# Fitting an antibody to a dioxygenase ferredoxin

The target is the ferredoxin subunit of the bifunctional 3-phenylpropionate/cinnamic acid dioxygenase from Micromonospora sp. KC606.

Target sequence: MIRVCPVSALSPGESLRVDAEPPIAVFHTEDGEILAIDDTCTHQDASLADGWLEGCEVECPLHGSRFNLRTGRVDAPPAKKPVRTHDVVIEDDHIYVELSDEEPNLPPGVTLGSRS

Starting antibody Fv: VH: QVQLVQSGAEVKKPGASVKVSCKASGYISEGDLINWVRQAPGQGLEWIGWILPEFDKTKYNEKFKGRVTMTRDTSISTAYMELSRLRSDDTAVYYCATFDFNEGEKYDYWGQGTLVTVSS VL: DIQMTQSPSSLSASVGDRVTITCKASQNIGKNFAWFQQKPGKAPKALIYSASKLFSGVPSRFSGSGSGTDFTLTISSLQPEDFATYYCQQYSNGLFTFGQGTKLEIK

This is the structural model for those sequences.
């Protein structure tokens, strides 16, 4: 598991990008859920942690693709492929993430290890 | 083990600024908060704010918002707290603190405290 | 803002006594609650987090309970080294708030 931060450090409505390969994004929704997805928008190389969090969706800051945080599915174009979701564990008031074993959906021109 | 070593005592005049440093020796996770807490003579503990060094994210007690800035230099494992427009009631011992939950054991680490005296 | 009110402000007790200190939050904070001990001239030391979980090395005579708004620290058999001031703290909203403190004096 990846240890992220204390729960108190991620208030409702906030998000964090976590360095993993590929990076992941962690969100705390206004309804109190803490959810994790791949950070890289599947349309183009953009950070979803920098996106617009509303309800249980995040809007990619580049072209406005929207992703459901619970399922990873695309809720609005231009993205076509879902992001992975990752399991969130809260232990001792800290956020941990267990990464999915599935292959990520990366946008054209982005490969694992291409970020530095 | 972790040790937090703070900068030395300071004497300031009203209206000045003070910057207190907190250097970690040993490993601390940058994913954990560095808290700043003060204690005026004969008084209780007062939380000033925290910094999350990994993301350079801060949160301040509203009482100090506008007068406090917390920063860090990760290359030397040091956090800073700067308090401006000092008043005599800012005279206090200032502590930095962090918590270690990473190894299955739960410890807290506090700096030795930095006395800041504000007098005209 | 969430206010934390401790009771009593001070007390005297003898070695071996059972001591109870209470803390009340101005709103529901769940179990996002801690207890600290401070001896004169020293930095504070954490005792309890998540209302009832002990930090490492804290003697088992210390216990915490509560959830929501009402919290209790109990020392089951007071020892001479327990002379200190005790502070409660809430951390439910990303802002930390200490209570005013309870000074425990040993007779």
């Amino acid at each position: 598991m990846i240890r992220v931060c204390p729960v108190s450090a991620l208030s409702p409505g906030e998000s964090l990008r976590v360095d993993a390969e590929p990076p992941i994004a962690v969100f705390h929704t206004e309804d109190g859920e803490i959810l994790a997805i791949d950070d890289t928008c599947t349309h183009q190389d953009a950070s979803l942690a920098d996106g617009w969090l509303e309800g249980c969706e995040v809007e990619c800051p580049l072209h406005g693709s929207r992703f459901n945080l619970r399922t990873g599915r695309v809720d609005a174009p231009p993205a076509k492929k879902p992001v992975r979701t990752h399991d969130v564990v809260i232990e001792d008031d800290h956020i941990y993430v267990e990464l999915s074993d599935e292959e990520p959906n990366l946008p054209p021109g982005v490969t694992l290890g291409s970020r530095s | 083990q972790v040790q937090l070593v703070q900068s030395g005592a300071e004497v300031k005049k009203p209206g000045a600024s003070v910057k207190v440093s907190c250097k970690a020796s040993g490993y601390i996770s940058e994913g954990d908060l560095i808290n700043w807490v003060r204690q005026a003579p004969g008084q209780g503990l007062e939380w000033i704010g925290w910094i999350l060094p990994e993301f350079d994210k801060t949160k301040y007690n509203e009482k100090f918002k506008g007068r406090v800035t917390m920063t860090r230099d990760t290359s030397i494992s040091t956090a800073y707290m700067e308090l401006s427009r000092l008043r005599s009631d800012d005279t206090a011992v200032y502590y930095c603190a962090t918590f270690d939950f990473n190894e299955g054991e739960k410890y807290d680490y506090w700096g030795q405290g930095t006395l800041v005296t504000v007098s005209s | 803002d969430i206010q934390m009110t401790q009771s009593p402000s001070s007390l005297s007790a003898s070695v071996g006594d059972r001591v109870t200190i209470t803390c009340k939050a101005s709103q529901n904070i769940g179990k996002n609650f801690a207890w600290f001990q401070q001896k004169p001239g020293k930095a504070p030391k954490a005792l309890i987090y998540s209302a009832s979980k002990l930090f490492s090395g804290v003697p088992s005579r210390f216990s915490g309970s509560g959830s929501g708004t009402d919290f209790t620290l109990t020392i089951s058999s007071l020892q001479p080294e327990d002379f200190a001031t005790y502070y409660c703290q809430q951390y439910s909203n990303g802002l930390f708030t200490f209570g005013q403190g309870t000074k425990l004096e040993i007779k």

The site combines strand residues R3 to P6, a short helix from V7 to A9, and further strand residues around E14 and L16. Nearby, an acidic loop carries D92 and D93, just before H94. Binder residues are marked VH or VL and numbered sequentially along each chain; unmarked residues belong to the target. All structures and mutation effects here are inferred from computational predictions, not measured.

## The VH loops facing P6 and L16

Q: VH L33 in CDR-H1 rests against P6, and VH F55 in CDR-H2 against L16. Would VH L33W+F55K make the binder better?

A: Probably not; it is predicted to be far worse than the start. The mutant has no reliable placement on the target. Tryptophan may crowd P6, and lysine puts a charge beside a hydrophobic leucine, but their effects cannot be separated.

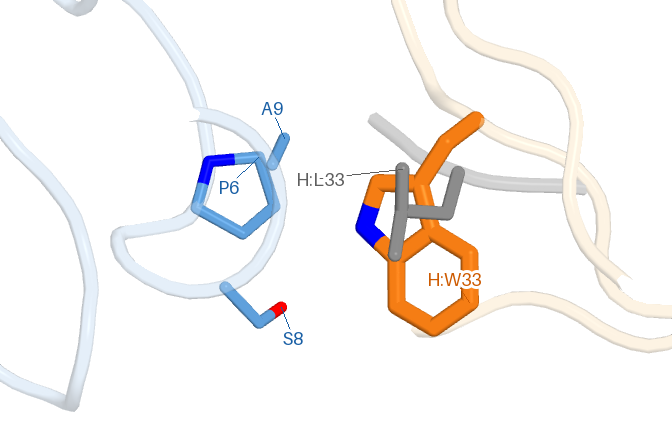
VH L33W laid onto the earlier pose near P6, S8 and A9, with the old side chain gray, the new one orange and target residues blue. Only one of the repeated predictions is pictured each time, with dashes for its possible hydrogen bonds; the text goes by what most predictions agree on, which may be fewer bonds.

Q: Does VH L33P alone, replacing that same leucine against P6, raise predicted binding?

A: It doesn't; it lowers it sharply. Again no dependable pose emerges. Proline restricts the backbone and may distort CDR-H1 in this sequence context. The start remains the best design so far.

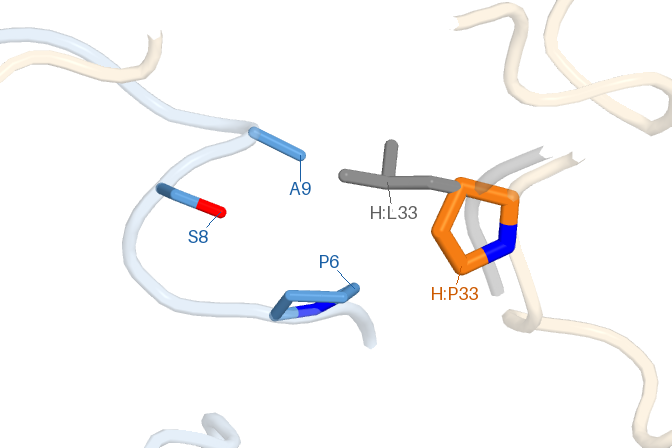
VH L33P laid onto the earlier pose beside P6, S8 and A9.

## VL along the acidic loop and helix

Q: VL Y91 in CDR-L3 lies against D93 and hydrogen-bonds to it. How does VL Y91H alter the interaction with the target?

A: The modelled interaction is diminished. The new contacts are uncertain, but the shorter histidine may fail to reach the carboxylate as tyrosine does.

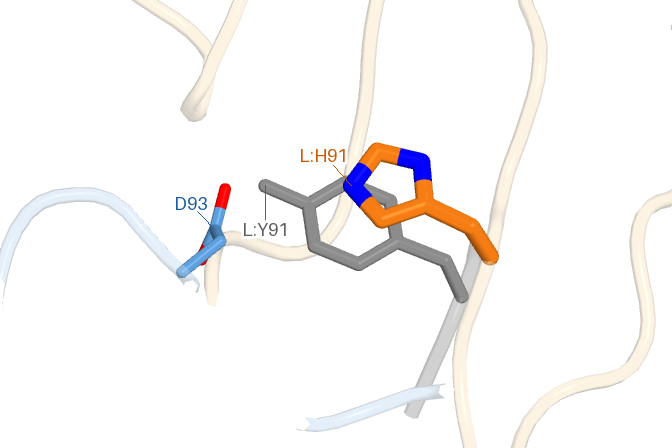
VL Y91H beside D93.

Q: In CDR-L1, VL K31 makes no consistent target contact and VL N32 only grazes D93. Is the effect of VL K31S+N32Y on predicted affinity positive, negative, or null?

A: Positive, and both mutations are carried forward. VL S31 stays off the target, while VL Y32 settles against V7 and D93. Hydrogen bonds from VH K59 to S11 and from VL S50 to D93 disappear. The ring's broader contact plausibly outweighs those losses, though neither mutation is tested alone.

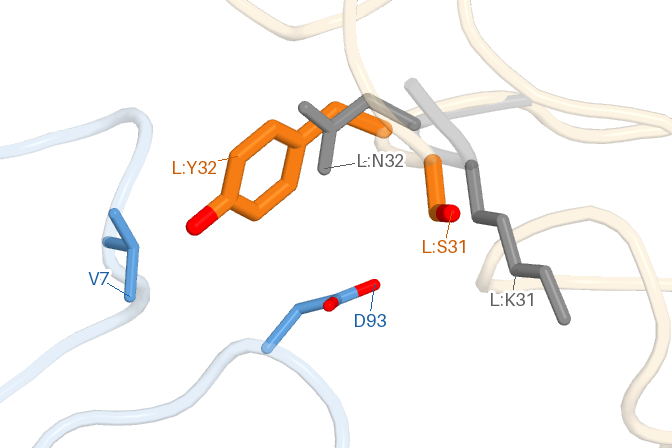
VL K31S+N32Y with V7 and D93.

Q: VL K53 in CDR-L2 forms a salt bridge with D92, and VL F96 in CDR-L3 sits against S8. Would VL K53E+F96Y improve on the best design so far?

A: Probably not; the prediction is much worse, and the pair is dropped. No trustworthy pose is found. Glutamate would likely repel D92, and the added hydroxyl might also fit poorly by the helix.

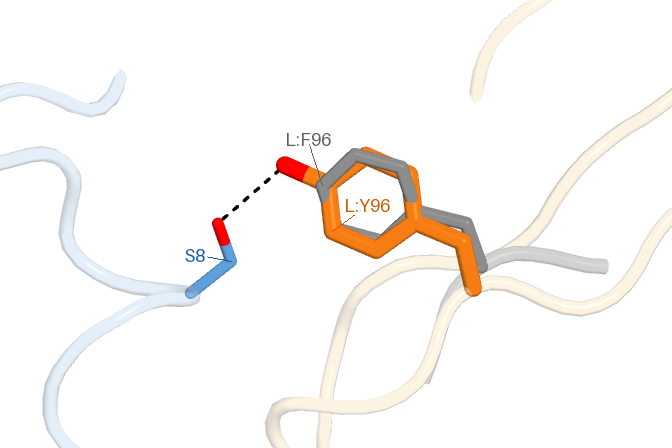
VL F96Y next to S8.

## CDR-H1 and the first strand

Q: VH D32 makes a salt bridge with R3, while VH L33 still rests on P6. Does VH D32E+L33P raise predicted binding?

A: It does, and both are kept. VH E32 retains the R3 salt bridge while touching and hydrogen-bonding to H94, and VH P33 lies against P6. VH L52 loses its contact with C5.

The same proline fares badly alone in the starting design, so context matters. The longer glutamate may reach its partners from a loop stiffened by proline. However, VL K31S+N32Y is now present too and could help accommodate it.

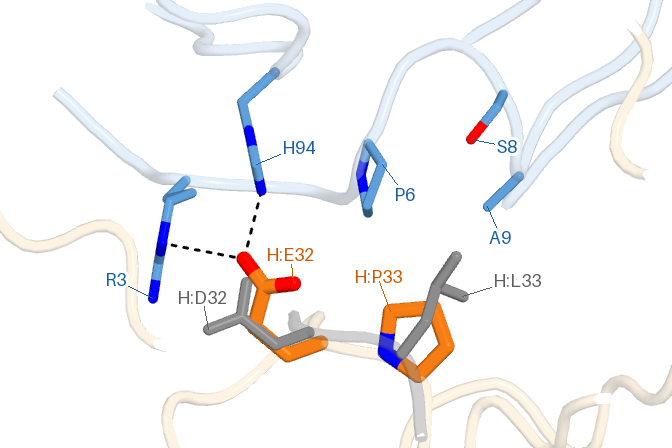
VH D32E+L33P with R3, P6, S8, A9 and H94.

Q: VH G31 only brushes V4, C5 and P6. How does VH G31N alter the interaction?

A: The predicted interaction is enhanced, giving a new best design so far. VH N31 hydrogen-bonds to the backbone of R3. Its small amide probably suits the strand's exposed polar backbone, offering a partner that glycine lacks.

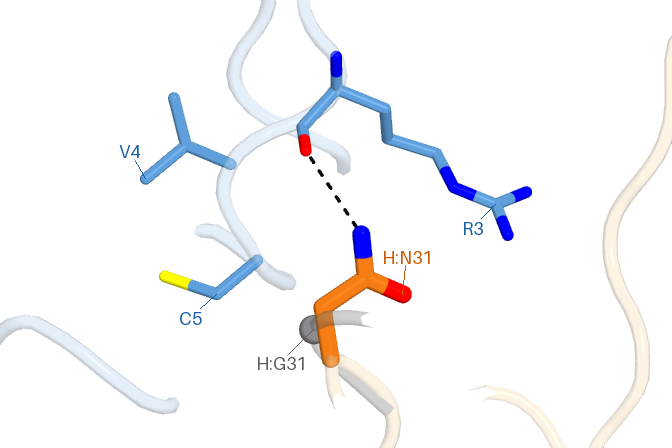
VH G31N alongside R3, V4 and C5.

## CDR-L3 and CDR-H2 around the helix

Q: VL S92 in CDR-L3 has no lasting contact with the target. Is the effect of VL S92L on computed affinity positive, negative, or null?

A: Negative, so serine stays. Leucine finds no partner either, although neighbouring VL N93 gains a backbone hydrogen bond to S11. The contacts do not explain the decline.

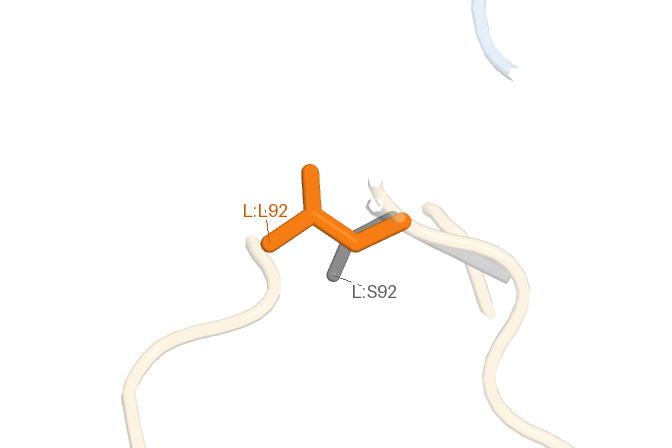
VL S92L, with no target residue close enough to draw.

Q: VH K57 in CDR-H2 forms a salt bridge with E14 and a hydrogen bond to the A9 backbone. Would VH K57Y make the binder better?

A: Probably not; it is predicted to be far worse. Tyrosine touches E14 and hydrogen-bonds to it, but the charge pairing and the bond to A9 are gone. A flexible, positive lysine seems to serve both partners as a neutral ring cannot.

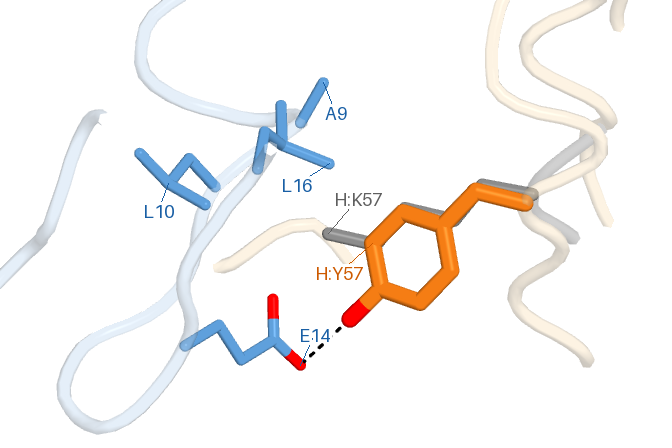
VH K57Y among A9, L10, E14 and L16.

Q: In the best design so far, VL F96 makes only glancing contact with S8. Does VL F96H raise predicted binding?

A: It doesn't; it lowers it greatly. Histidine keeps no regular target contact, and VH F55 loses its contact with V4. This VL position typically lies near the junction with VH, so phenylalanine may support the shape of the binding surface better than a polar ring does.

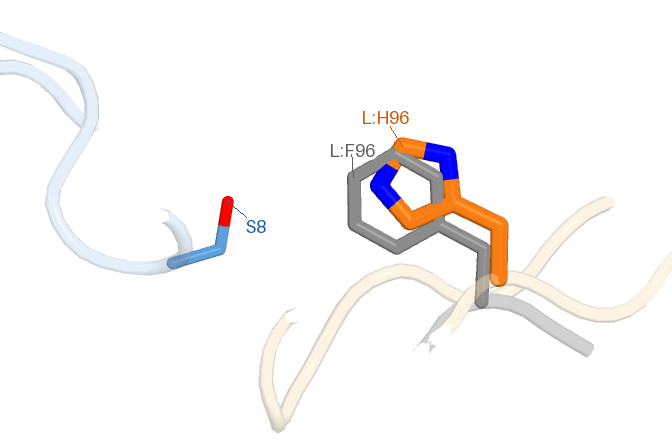
VL F96H near S8.

## The VL framework at the acidic loop

Q: Framework residue VL Y49 leans on D92 and hydrogen-bonds to it. How does VL Y49R alter the interaction?

A: The modelled interaction is greatly diminished, and tyrosine stays. Arginine forms a salt bridge with D93 instead of engaging D92, and VH F101 in CDR-H3 also loses contact with D92. The added charge apparently cannot replace a close aromatic fit around that aspartate.

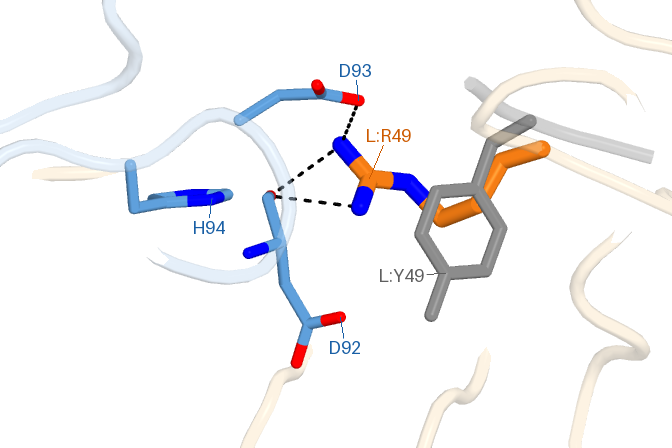
VL Y49R with D92, D93 and H94.

## Across the strands and the acidic loop

Q: VH E54 in CDR-H2 has no persistent partner on the target. Is the effect of VH E54A on predicted affinity positive, negative, or null?

A: Positive, and the mutation is kept. Alanine has no steady partner either, but VH N31 gains a hydrogen bond to the V4 backbone while VH S29 loses one to R3. Removing a negative charge may ease the approach to an acidic target, or let CDR-H1 shift; the contacts leave the cause open.

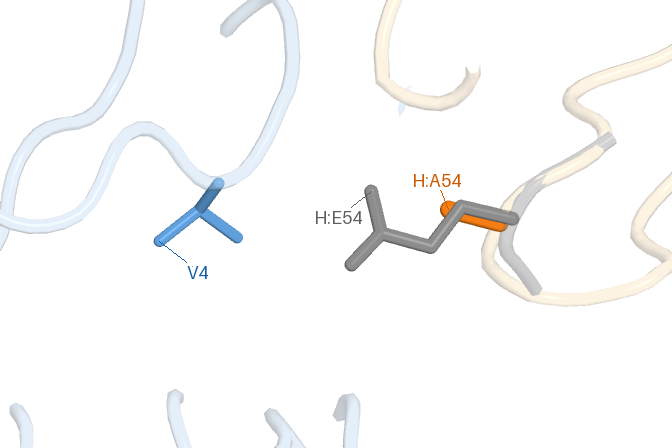
VH E54A near V4.

Q: VH F55 now covers V4, L16 and V18, and VL Y91 still touches and hydrogen-bonds to D93. Would VH F55L + VL Y91V make the binder better?

A: Probably not; the prediction is far worse. VH L55 reaches only L16, and VL V91 leaves D93 and just skims S8. Hydrogen bonds return from VH S29 to R3 and from VL S50 to D93, while VH N31 loses its bond to V4. Both smaller side chains probably leave gaps, though their shares of the loss are unknown.

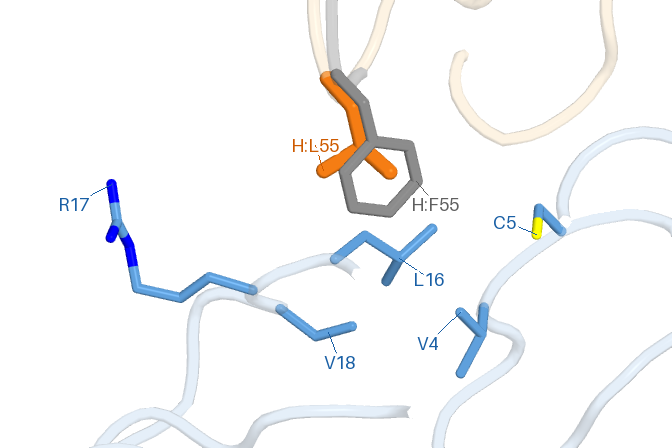
VH F55L with V4, C5, L16, R17 and V18.

Q: VH P33 sits against P6, and VH K106 in CDR-H3 lies along D92 and forms a salt bridge with it. Does VH P33K+K106M raise predicted binding?

A: It doesn't; it lowers it steeply, and neither mutation is kept. The mutant cannot be placed with confidence. Methionine cannot preserve the salt bridge, and lysine may suit the nonpolar P6 poorly; either could be responsible.

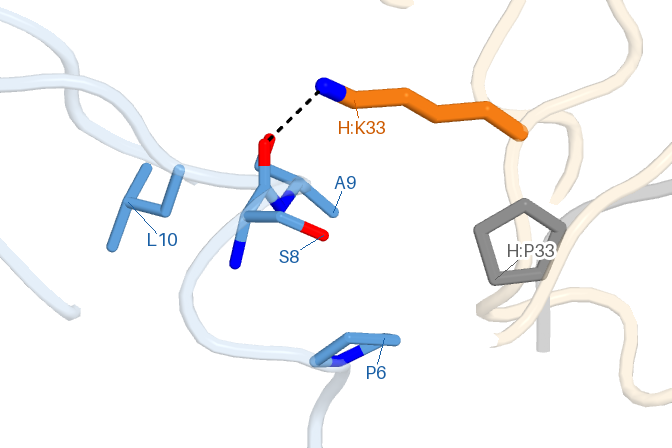
VH P33K beside P6, S8, A9 and L10.

## The whole interface

The best design overall carries VH G31N+D32E+L33P+E54A and VL K31S+N32Y. It is predicted to be far better than the start, with a confidently modelled interface.

Final design: VH: QVQLVQSGAEVKKPGASVKVSCKASGYISENEPINWVRQAPGQGLEWIGWILPAFDKTKYNEKFKGRVTMTRDTSISTAYMELSRLRSDDTAVYYCATFDFNEGEKYDYWGQGTLVTVSS VL: DIQMTQSPSSLSASVGDRVTITCKASQNIGSYFAWFQQKPGKAPKALIYSASKLFSGVPSRFSGSGSGTDFTLTISSLQPEDFATYYCQQYSNGLFTFGQGTKLEIK

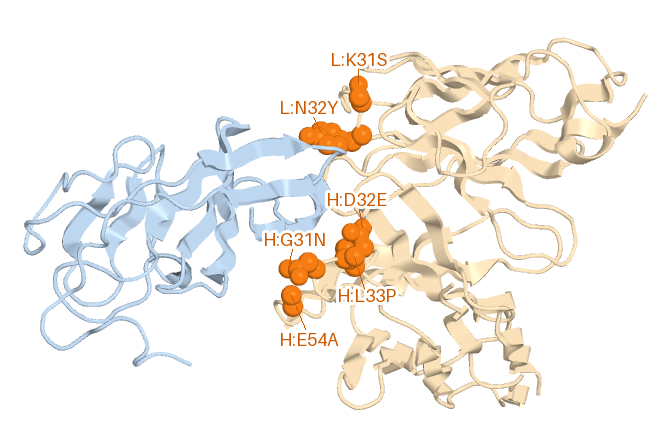
The final complex, with the target pale blue, the binder pale orange and side chains that differ from the start as orange spheres.

At the acidic loop, the predictions favor positive charges together with aromatic rings. VH K106 and VL K53 pair with D92, VL Y49 and VH F101 fit against it, and VL Y32 and VL Y91 cover D93.

Along the strands, they favor an amide at VH 31 for the target backbone, an acid at VH 32 for R3 and H94, and a nonpolar residue of modest size at VH 33 for P6. Proline there is favored only in the company of VH E32 and the altered CDR-L1. Phenylalanine at VH 55 spans V4, L16 and V18, lysine at VH 57 links A9 and E14, and phenylalanine at VL 96 meets the helix.

The predictions disfavor swapping the tested aromatic rings for smaller or charged side chains, and giving up the lysine salt bridges, although some of that evidence comes from paired mutations. Positions outside direct contact also matter: alanine is preferred to glutamate at VH 54, and serine to leucine at VL 92.